# Shaping a minibinder against a Kiloniella MEKHLA domain-containing protein

The target is a MEKHLA domain-containing protein from Kiloniella.

Target sequence: MPEISEFQEQHAKRLIDSFKAVTGKDLIKLDKEKSWGRQLFEAPFVVVSHNGGADPVLNYGNLIALNLWEMSWDDFTKIPSRKTAEPEFRDDRAIMLQQAKEKGYFDNYRGIRISSKGKRFLIEEAIIWTVPPIKESNNPDALRAGQAATFSSWTFL

Starting minibinder: MSRKERRREAVREMIRILRGYIAALREEGMNREPVDKAERLVDRAERIFNRNPEGAAMERVEELILEAIDIFIYLLMVMKRQR

Predicted starting complex, target first:
């Protein structure tokens, strides 16, 4: 069986716990007696995250996310998050700023993402939330709060 | 109003809004480094915007504004969790 790394196990716990703390909802129906890292990695919905640096770098993607972005774990976790997104200026950005202030997360994020092979896809109902710092890290960017996203569907463009 | 005029007005209004958030976050004693970065992005975007840019230069203005917006979204979400 493929091994789940210590980081994948620990970070899955951070993602699952922070999602509950921020949204009040469960990210995944979890069997607490089995590996949390395996369960999140194999979940049938996308989970991705990045660190809190000035140019945030992706630090997690589960299997379905890696397949969607057409990248290995090693490649995915080395790139800046901005390189996977297509900037789209929309009139609703003022509303997003106010929702971030009032709620502390989004539950209707919309954006265009780009796979490593240039396939563009639209996500429309992503949840975006804040992930706590990885306090044991030697990377200064990981000592700042990161962000994560989850979504269950997408439309290729 | 033409499509070009609507685009320019949206950028102008967003710069105004972001300037308001910068001022509010500084008054609250927010960690200054991320606010400083966002302010630099808005300053740069406004300098280009004031030259009535077209094409790629206007796209650059919008990219700078979107990057600043992402910083503010992050800061606002972090603030909400700390209160």
């Amino acid at each position: 069986m493929p091994e789940i790394s210590e980081f994948q196990e620990q970070h899955a716990k951070r993602l699952i716990d922070s999602f509950k703390a921020v949204t009040g909802k469960d990210l995944i129906k979890l069997d607490k007696e089995k590996s949390w890292g395996r369960q999140l990695f194999e979940a049938p919905f996308v989970v991705v995250s990045h660190n809190g640096g000035a140019d945030p770098v992706l630090n997690y993607g589960n299997l379905i996310a890696l397949n969607l972005w057409e990248m290995s774990w090693d490649d995915f976790t080395k790139i800046p998050s901005r390189k996977t997104a297509e900037p789209e200026f929309r009139d609703d950005r003022a509303i997003m700023l106010q929702q971030a202030k009032e709620k502390g997360y989004f539950d209707n994020y919309r954006g265009i993402r780009i796979s490593s092979k240039g396939k563009r896809f639209l996500i429309e109902e992503a949840i975006i939330w804040t992930v706590p710092p990885i306090k044991e890290s030697n990377n200064p960017d990981a000592l700042r709060a990161g962000q994560a996203a989850t979504f269950s569907s997408w439309t290729f463009l | 109003m033409s499509r070009k005029e609507r685009r320019r007005e949206a950028v102008r209004e967003m710069i105004r809004i972001l300037r308001g958030y910068i001022a509010a976050l500084r008054e609250e004693g927010m960690n200054r480094e991320p606010v400083d970065k966002a302010e630099r992005l808005v300053d740069r975007a406004e300098r280009i915007f004031n030259r009535n840019p077209e094409g790629a230069a206007m796209e650059r203005v919008e990219e700078l504004i979107l990057e600043a917006i992402d910083i503010f979204i992050y800061l606002l979400m972090v603030m909400k969790r700390q209160r």

All structures and binding effects described here are predicted by computation, not measured in a laboratory.

## The binding faces of helices 1 and 3

The starting minibinder is the first parent sequence. In it, the residues replaced by p.Val11Met/p.Ile73Gly/p.Leu76Phe all touch the target: Val11 meets its Phe89, Ile73 its Met96 and Phe106, and Leu76 its Leu97, Ala100 and Lys101. Predicted binding is reduced, and no reliable bound arrangement emerges. Glycine may cost both packing and helix stability, but the three effects cannot be separated.

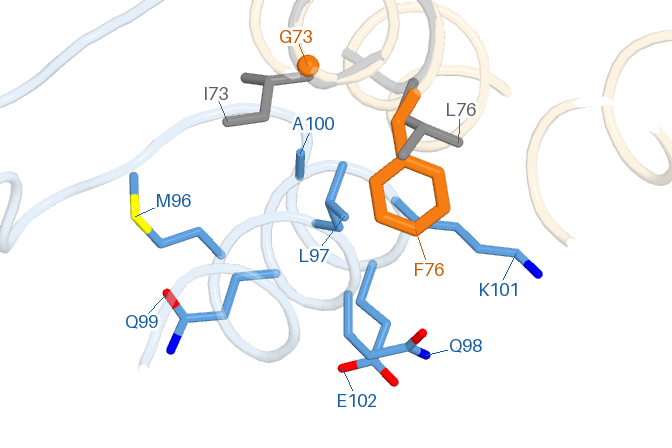
Mutations p.Ile73Gly/p.Leu76Phe on the parent's pose near target Met96, Leu97 and Lys101, with old side chains gray, new ones orange and target residues blue. In every panel, a dashed line is a polar contact in that particular model; some don't hold up in repeat predictions, and the text doesn't count them.

The mutation p.Leu18Ile alters a helix 1 leucine that only grazes target Leu97. It reduces predicted binding and leaves the binder's placement uncertain. Isoleucine branches closer to the backbone, which may suit this helix less well.

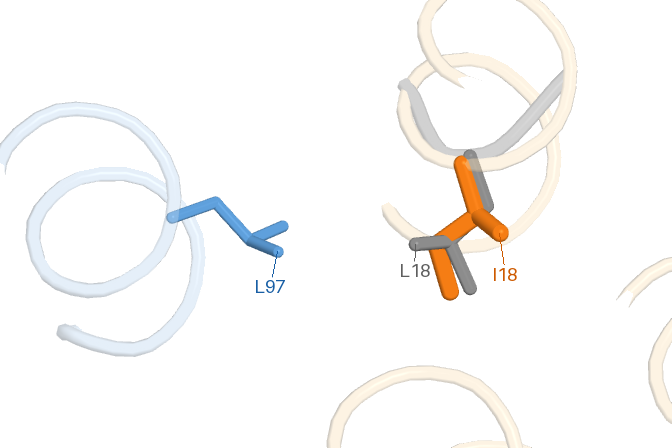
Mutation p.Leu18Ile on the parent's pose, beside target Leu97.

In helix 3, p.Ile73Trp enlarges the side chain resting on target Met96 and Phe106. Predicted binding is reduced. There is no dependable model of the complex, but tryptophan may be too bulky for this hydrophobic patch.

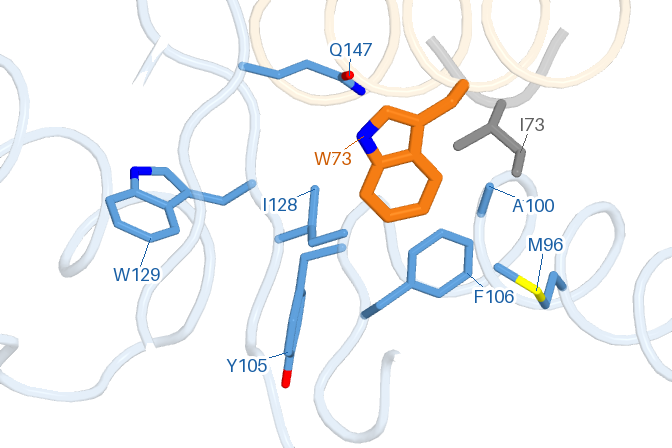
Mutation p.Ile73Trp on the parent's pose, near target Met96 and Phe106.

Binder Lys80, replaced in p.Lys80Tyr, lies along target Glu102, Lys103 and Gly104 and hydrogen-bonds to the Glu102 backbone. The variant shows reduced predicted binding. Its contacts are uncertain, though a rigid ring probably cannot reproduce lysine's flexible reach to that backbone.

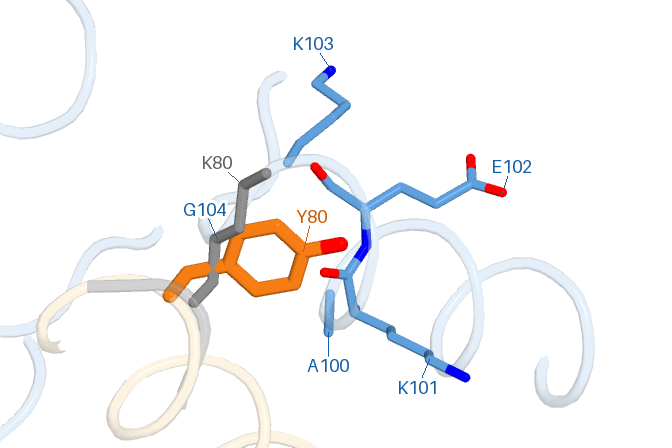
Mutation p.Lys80Tyr on the parent's pose, near target Glu102, Lys103 and Gly104.

With p.Leu66Trp, a large ring replaces a helix 3 leucine that contacts target Pro87, Phe89 and Arg93. Predicted binding is reduced, and the binder cannot be placed reliably. Crowding against the target loop is one possible cause.

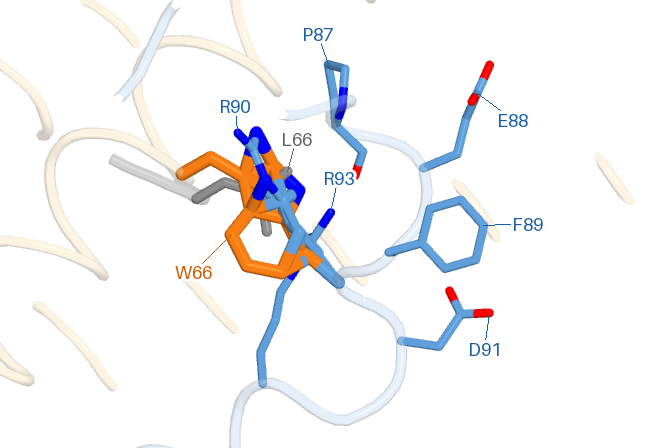
Mutation p.Leu66Trp near target Pro87, Phe89 and Arg93.

## The target's Phe89 loop and charged residues

The variant p.Ala10Leu/p.Ala24Glu/p.Asn31Asp changes two helix 1 alanines and a loop asparagine. Binder Ala10 brushes target Phe89 and Asp91, while the other two make no lasting contact. Predicted binding is greatly improved, and this becomes the parent sequence. Leu10 now packs against both target residues, and Glu24 and Asp31 form salt bridges with target Lys101 and Arg144, respectively, although binder Leu66 loses contact with target Arg93. Added packing and complementary charge plausibly both help, but no single mutation can be credited.

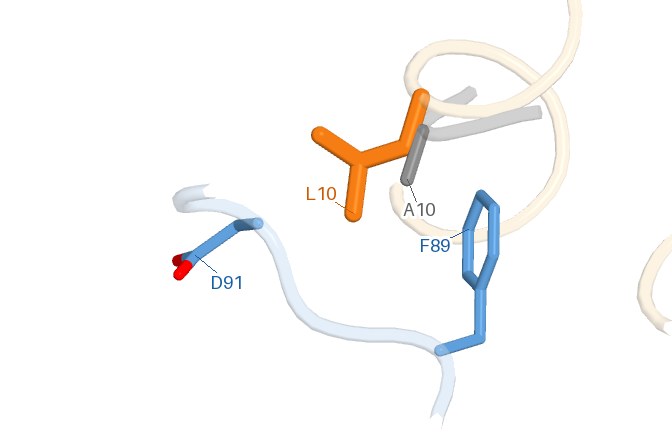
Mutation p.Ala10Leu beside target Phe89 and Asp91.

In p.Ile65Leu, a helix 3 residue touching target Phe89 becomes its isomer. Predicted binding is essentially unchanged, so the parent sequence stays. Leucine touches the same ring, and binder Met14 gains contact with target Leu97. Either hydrophobic shape seems to serve.

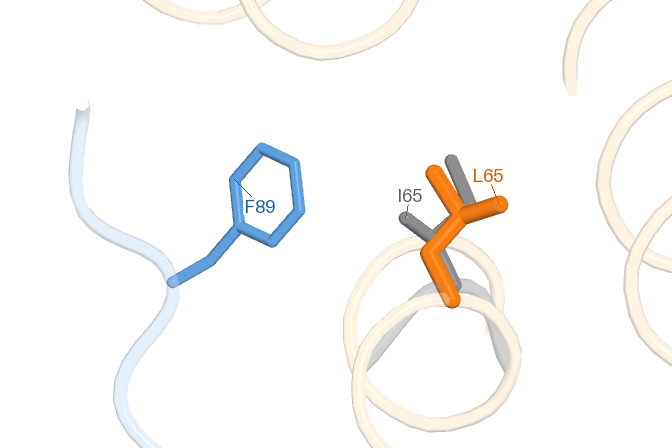
Mutation p.Ile65Leu beside target Phe89.

## Along helix 3

Binder Met77 reaches target Ala100, Gly104, Ile128 and Trp129, and p.Met77Ser shortens it. Predicted binding is sharply reduced. Serine retains only the Gly104 contact, and binder Glu24 stops packing against target Lys101. A small polar group probably leaves this largely hydrophobic surface uncovered.

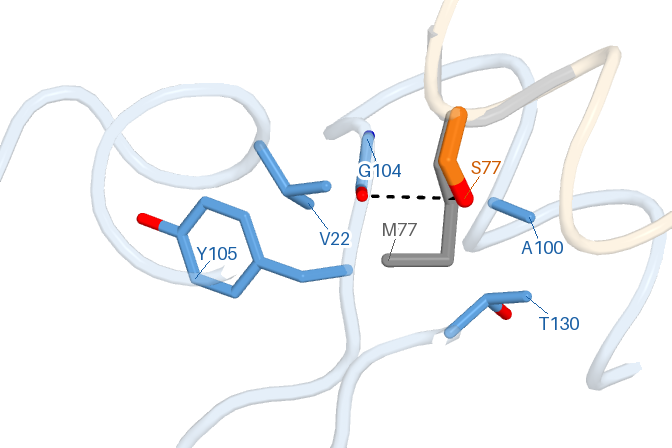
Mutation p.Met77Ser near target Ala100 and Gly104, with the parent overlaid on the variant's pose.

The mutation p.Ile69His puts a polar ring where isoleucine lies against target Arg93 and Leu97. It greatly reduces predicted binding, with no trustworthy pose. Histidine may be a poor match in shape and polarity for the leucine and the arginine's hydrocarbon stem.

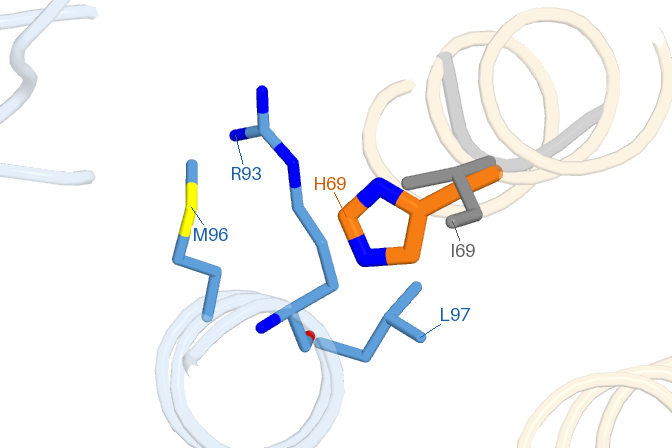
Mutation p.Ile69His on the parent's pose, near target Arg93, Met96 and Leu97.

Next comes p.Tyr21Gln/p.Val78Glu/p.Arg81Lys. In helix 1, Tyr21 contacts target Leu97 and hydrogen-bonds to target Gln98. In helix 3, Val78 skims target Thr130 and Ala145, and Arg81 rests on target Val22 and Thr130. Predicted binding is greatly reduced, and the new contacts cannot be assigned. Lost aromatic packing may contribute, but the mutations are not tested separately.

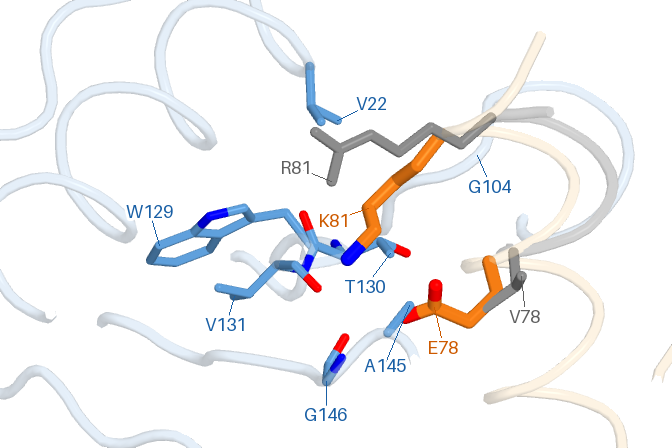
Mutations p.Val78Glu/p.Arg81Lys on the parent's pose, near target Val22, Thr130 and Ala145.

## Helix 2 and the target's loops

The mutation p.Pro34Leu replaces a helix 2 proline that has no stable target contact. Predicted binding is improved, and the mutation joins the parent sequence. Leu34 packs against target Ala54 and Arg144, while binder Ile69 loses contact with target Leu97. The added packing probably helps, and removing proline may also steady the helix.

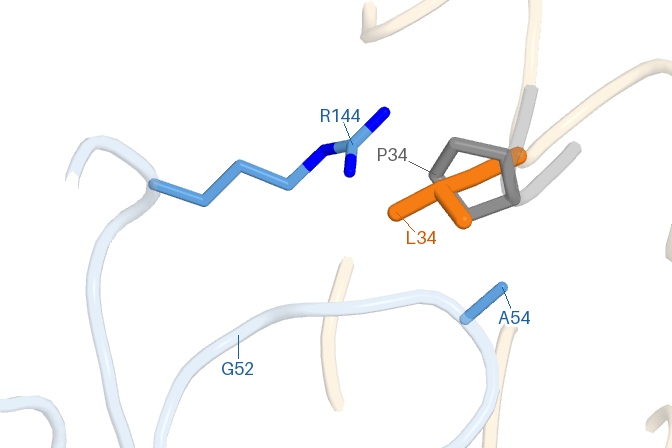
Mutation p.Pro34Leu near target Gly52, Ala54 and Arg144.

On this new parent sequence, p.Ile65Leu again swaps the isoleucine next to target Phe89. It leaves predicted binding about the same and is not kept. Leu65 preserves the contact, and binder Met14 gains one with the same ring, apparently to little effect.

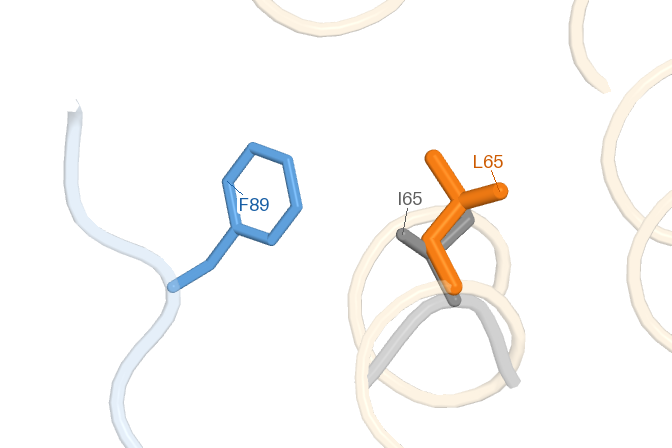
Mutation p.Ile65Leu with target Phe89.

The variant p.Leu34Arg/p.Lys37Arg/p.Lys80Ile replaces the leucine on target Ala54 and Arg144, plus two lysines that hydrogen-bond to the target backbone, Lys37 at Ala54 and Lys80 at Glu102. Predicted binding is strongly reduced. Arg34 bonds to the backbone of target Gly52 but brings positive charge close to target Arg144, which loses its salt bridge with binder Glu33. Arg37 hardly reaches target Ala54, and Ile80 keeps its packing without the hydrogen bond. Repulsion and lost bonds may each play a part.

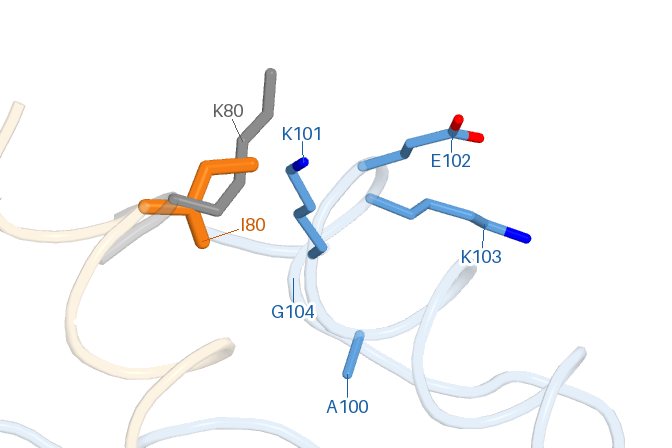
Mutation p.Lys80Ile near target Glu102, Lys103 and Gly104.

## Around target Leu97 and Ala145

In helix 3, p.Phe72Val trims a ring that makes only glancing contact with target Leu97. The result is improved predicted binding, and the variant becomes the parent sequence. Val72 settles against that leucine and binder Ile73 gains target Ala100, though binder Glu24 loses its packing with target Lys101. The smaller residue may let the helices fit more closely.

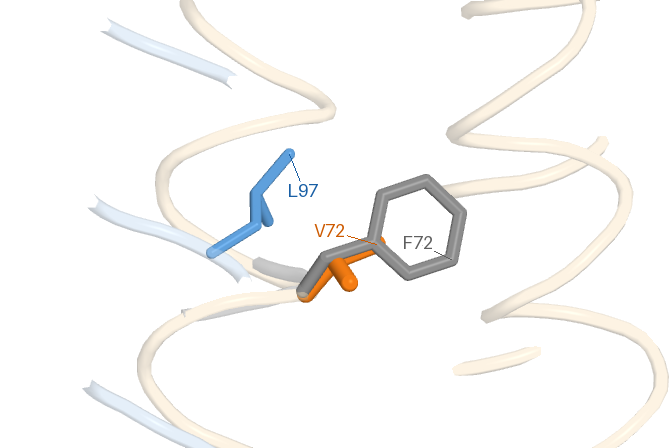
Mutation p.Phe72Val beside target Leu97.

Binder Tyr74, changed in p.Tyr74Leu, touches target Gly52 and Ala145 and hydrogen-bonds to the latter's backbone. Predicted binding is roughly unchanged, and tyrosine stays. Leucine only brushes those residues and their neighbors, while binder Met77 trades target Ile128 and Trp129 for Gln147. The contacts do not explain why these losses cost so little.

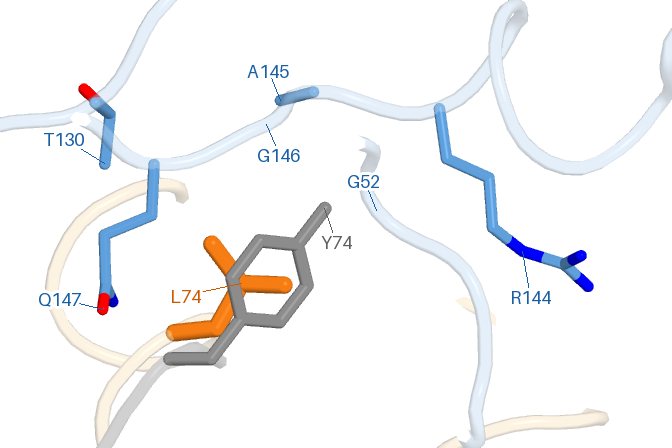
Mutation p.Tyr74Leu near target Gly52, Ala145 and Gln147.

The mutation p.Tyr21Ser removes the helix 1 ring lying on target Leu97. Predicted binding is reduced. Serine makes no persistent contact, binder Leu18 loses target Leu97, and binder Ile73 loses target Ala100. This suggests that the ring also supports neighboring packing.

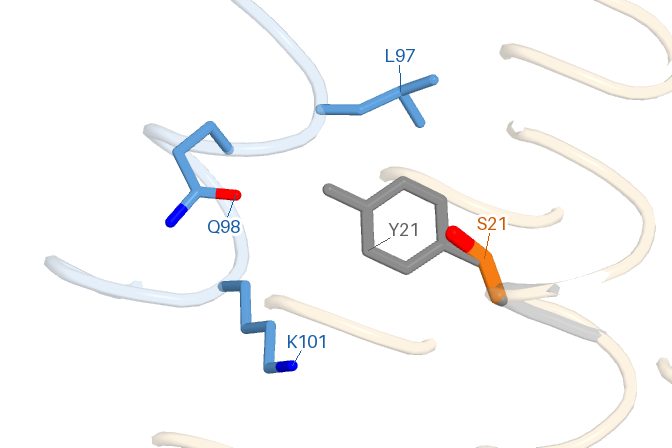
Mutation p.Tyr21Ser near target Leu97, Gln98 and Lys101.

With p.Leu76Lys, a charged residue replaces the leucine nestled among target Leu97, Ala100 and Lys101. Predicted binding is greatly reduced, and no convincing complex is modelled. A positive charge is probably costly in a hydrophobic site beside a target lysine.

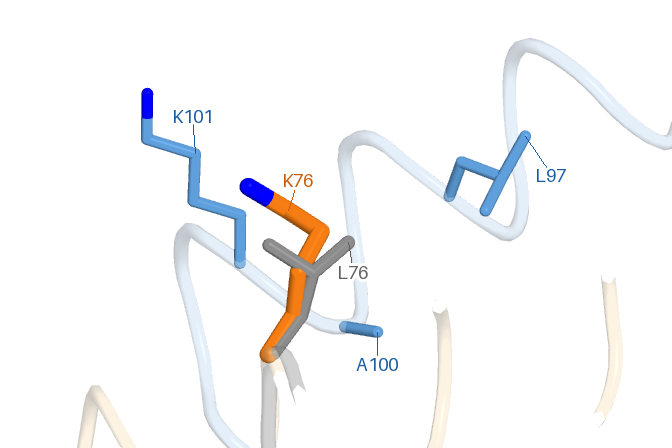
Mutation p.Leu76Lys on the parent's pose, near target Leu97, Ala100 and Lys101.

The variant p.Val11Met/p.Ile69Trp/p.Leu76Val alters that same leucine, along with Val11 on target Phe89 and Ile69 on target Arg93. It shows a large reduction in predicted binding. Val76 keeps its partners, and Trp69 contacts target Arg93 and Leu97, hydrogen-bonding to the arginine's backbone. Other gains include a salt bridge from binder Asp70 to target Arg93. However, binder Met11 has no stable contact, and Leu10 and Leu18 lose their packing. Helix 1 may be displaced, though the responsible mutation is unclear.

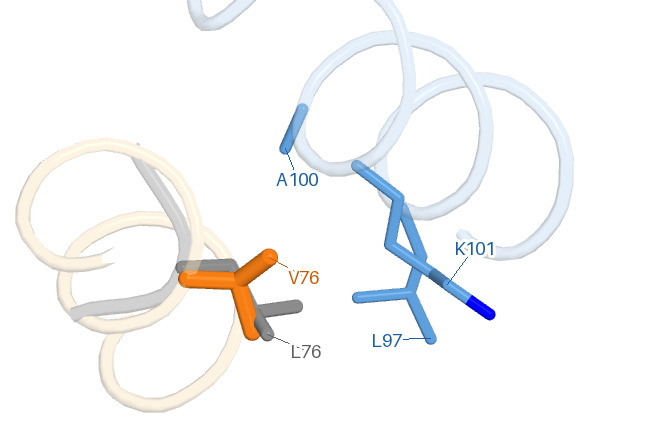
Mutation p.Leu76Val near target Leu97, Ala100 and Lys101.

## The whole interface

The best design carries p.Ala10Leu/p.Ala24Glu/p.Asn31Asp/p.Pro34Leu/p.Phe72Val. Its predicted binding is greatly improved over the start, and its interface is modelled with confidence.

Final sequence: MSRKERRRELVREMIRILRGYIAELREEGMDRELVDKAERLVDRAERIFNRNPEGAAMERVEELILEAIDIVIYLLMVMKRQR

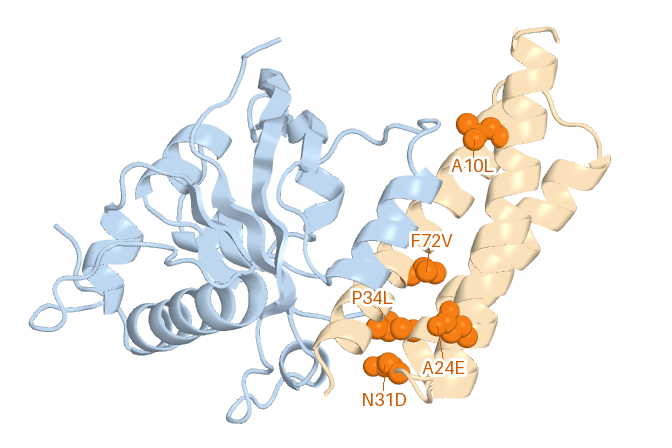
The final complex, with the target pale blue, the binder pale orange and side chains that differ from the start as orange spheres.

The predictions favor a hydrophobic binder face along the target helix from Arg93 to Lys101. It is built from aliphatic Leu18, Ile69, Ile73 and Leu76, compact Val72 and aromatic Tyr21, with the long Met77 reaching target Ile128 and Trp129. Binder Leu10, Val11, Met14, Leu66 and either isoleucine or leucine at 65 cover target Phe89, while Leu34 extends the packing to target Ala54 and Arg144. Binder position 74 accepts tyrosine or leucine.

Around this face, the favored design pairs acidic Glu24 with target Lys101, and Asp31 and Glu33 with target Arg144. It also keeps Lys37 and Lys80 for hydrogen bonds to the target backbone.

In the binder, the predictions argue against rings at 66, 69, 72, 73 and 80, isoleucine at 18, serine at 21 or 77, and positive charge at 76 and possibly 34. How well a side chain fits its site appears to matter more than its size.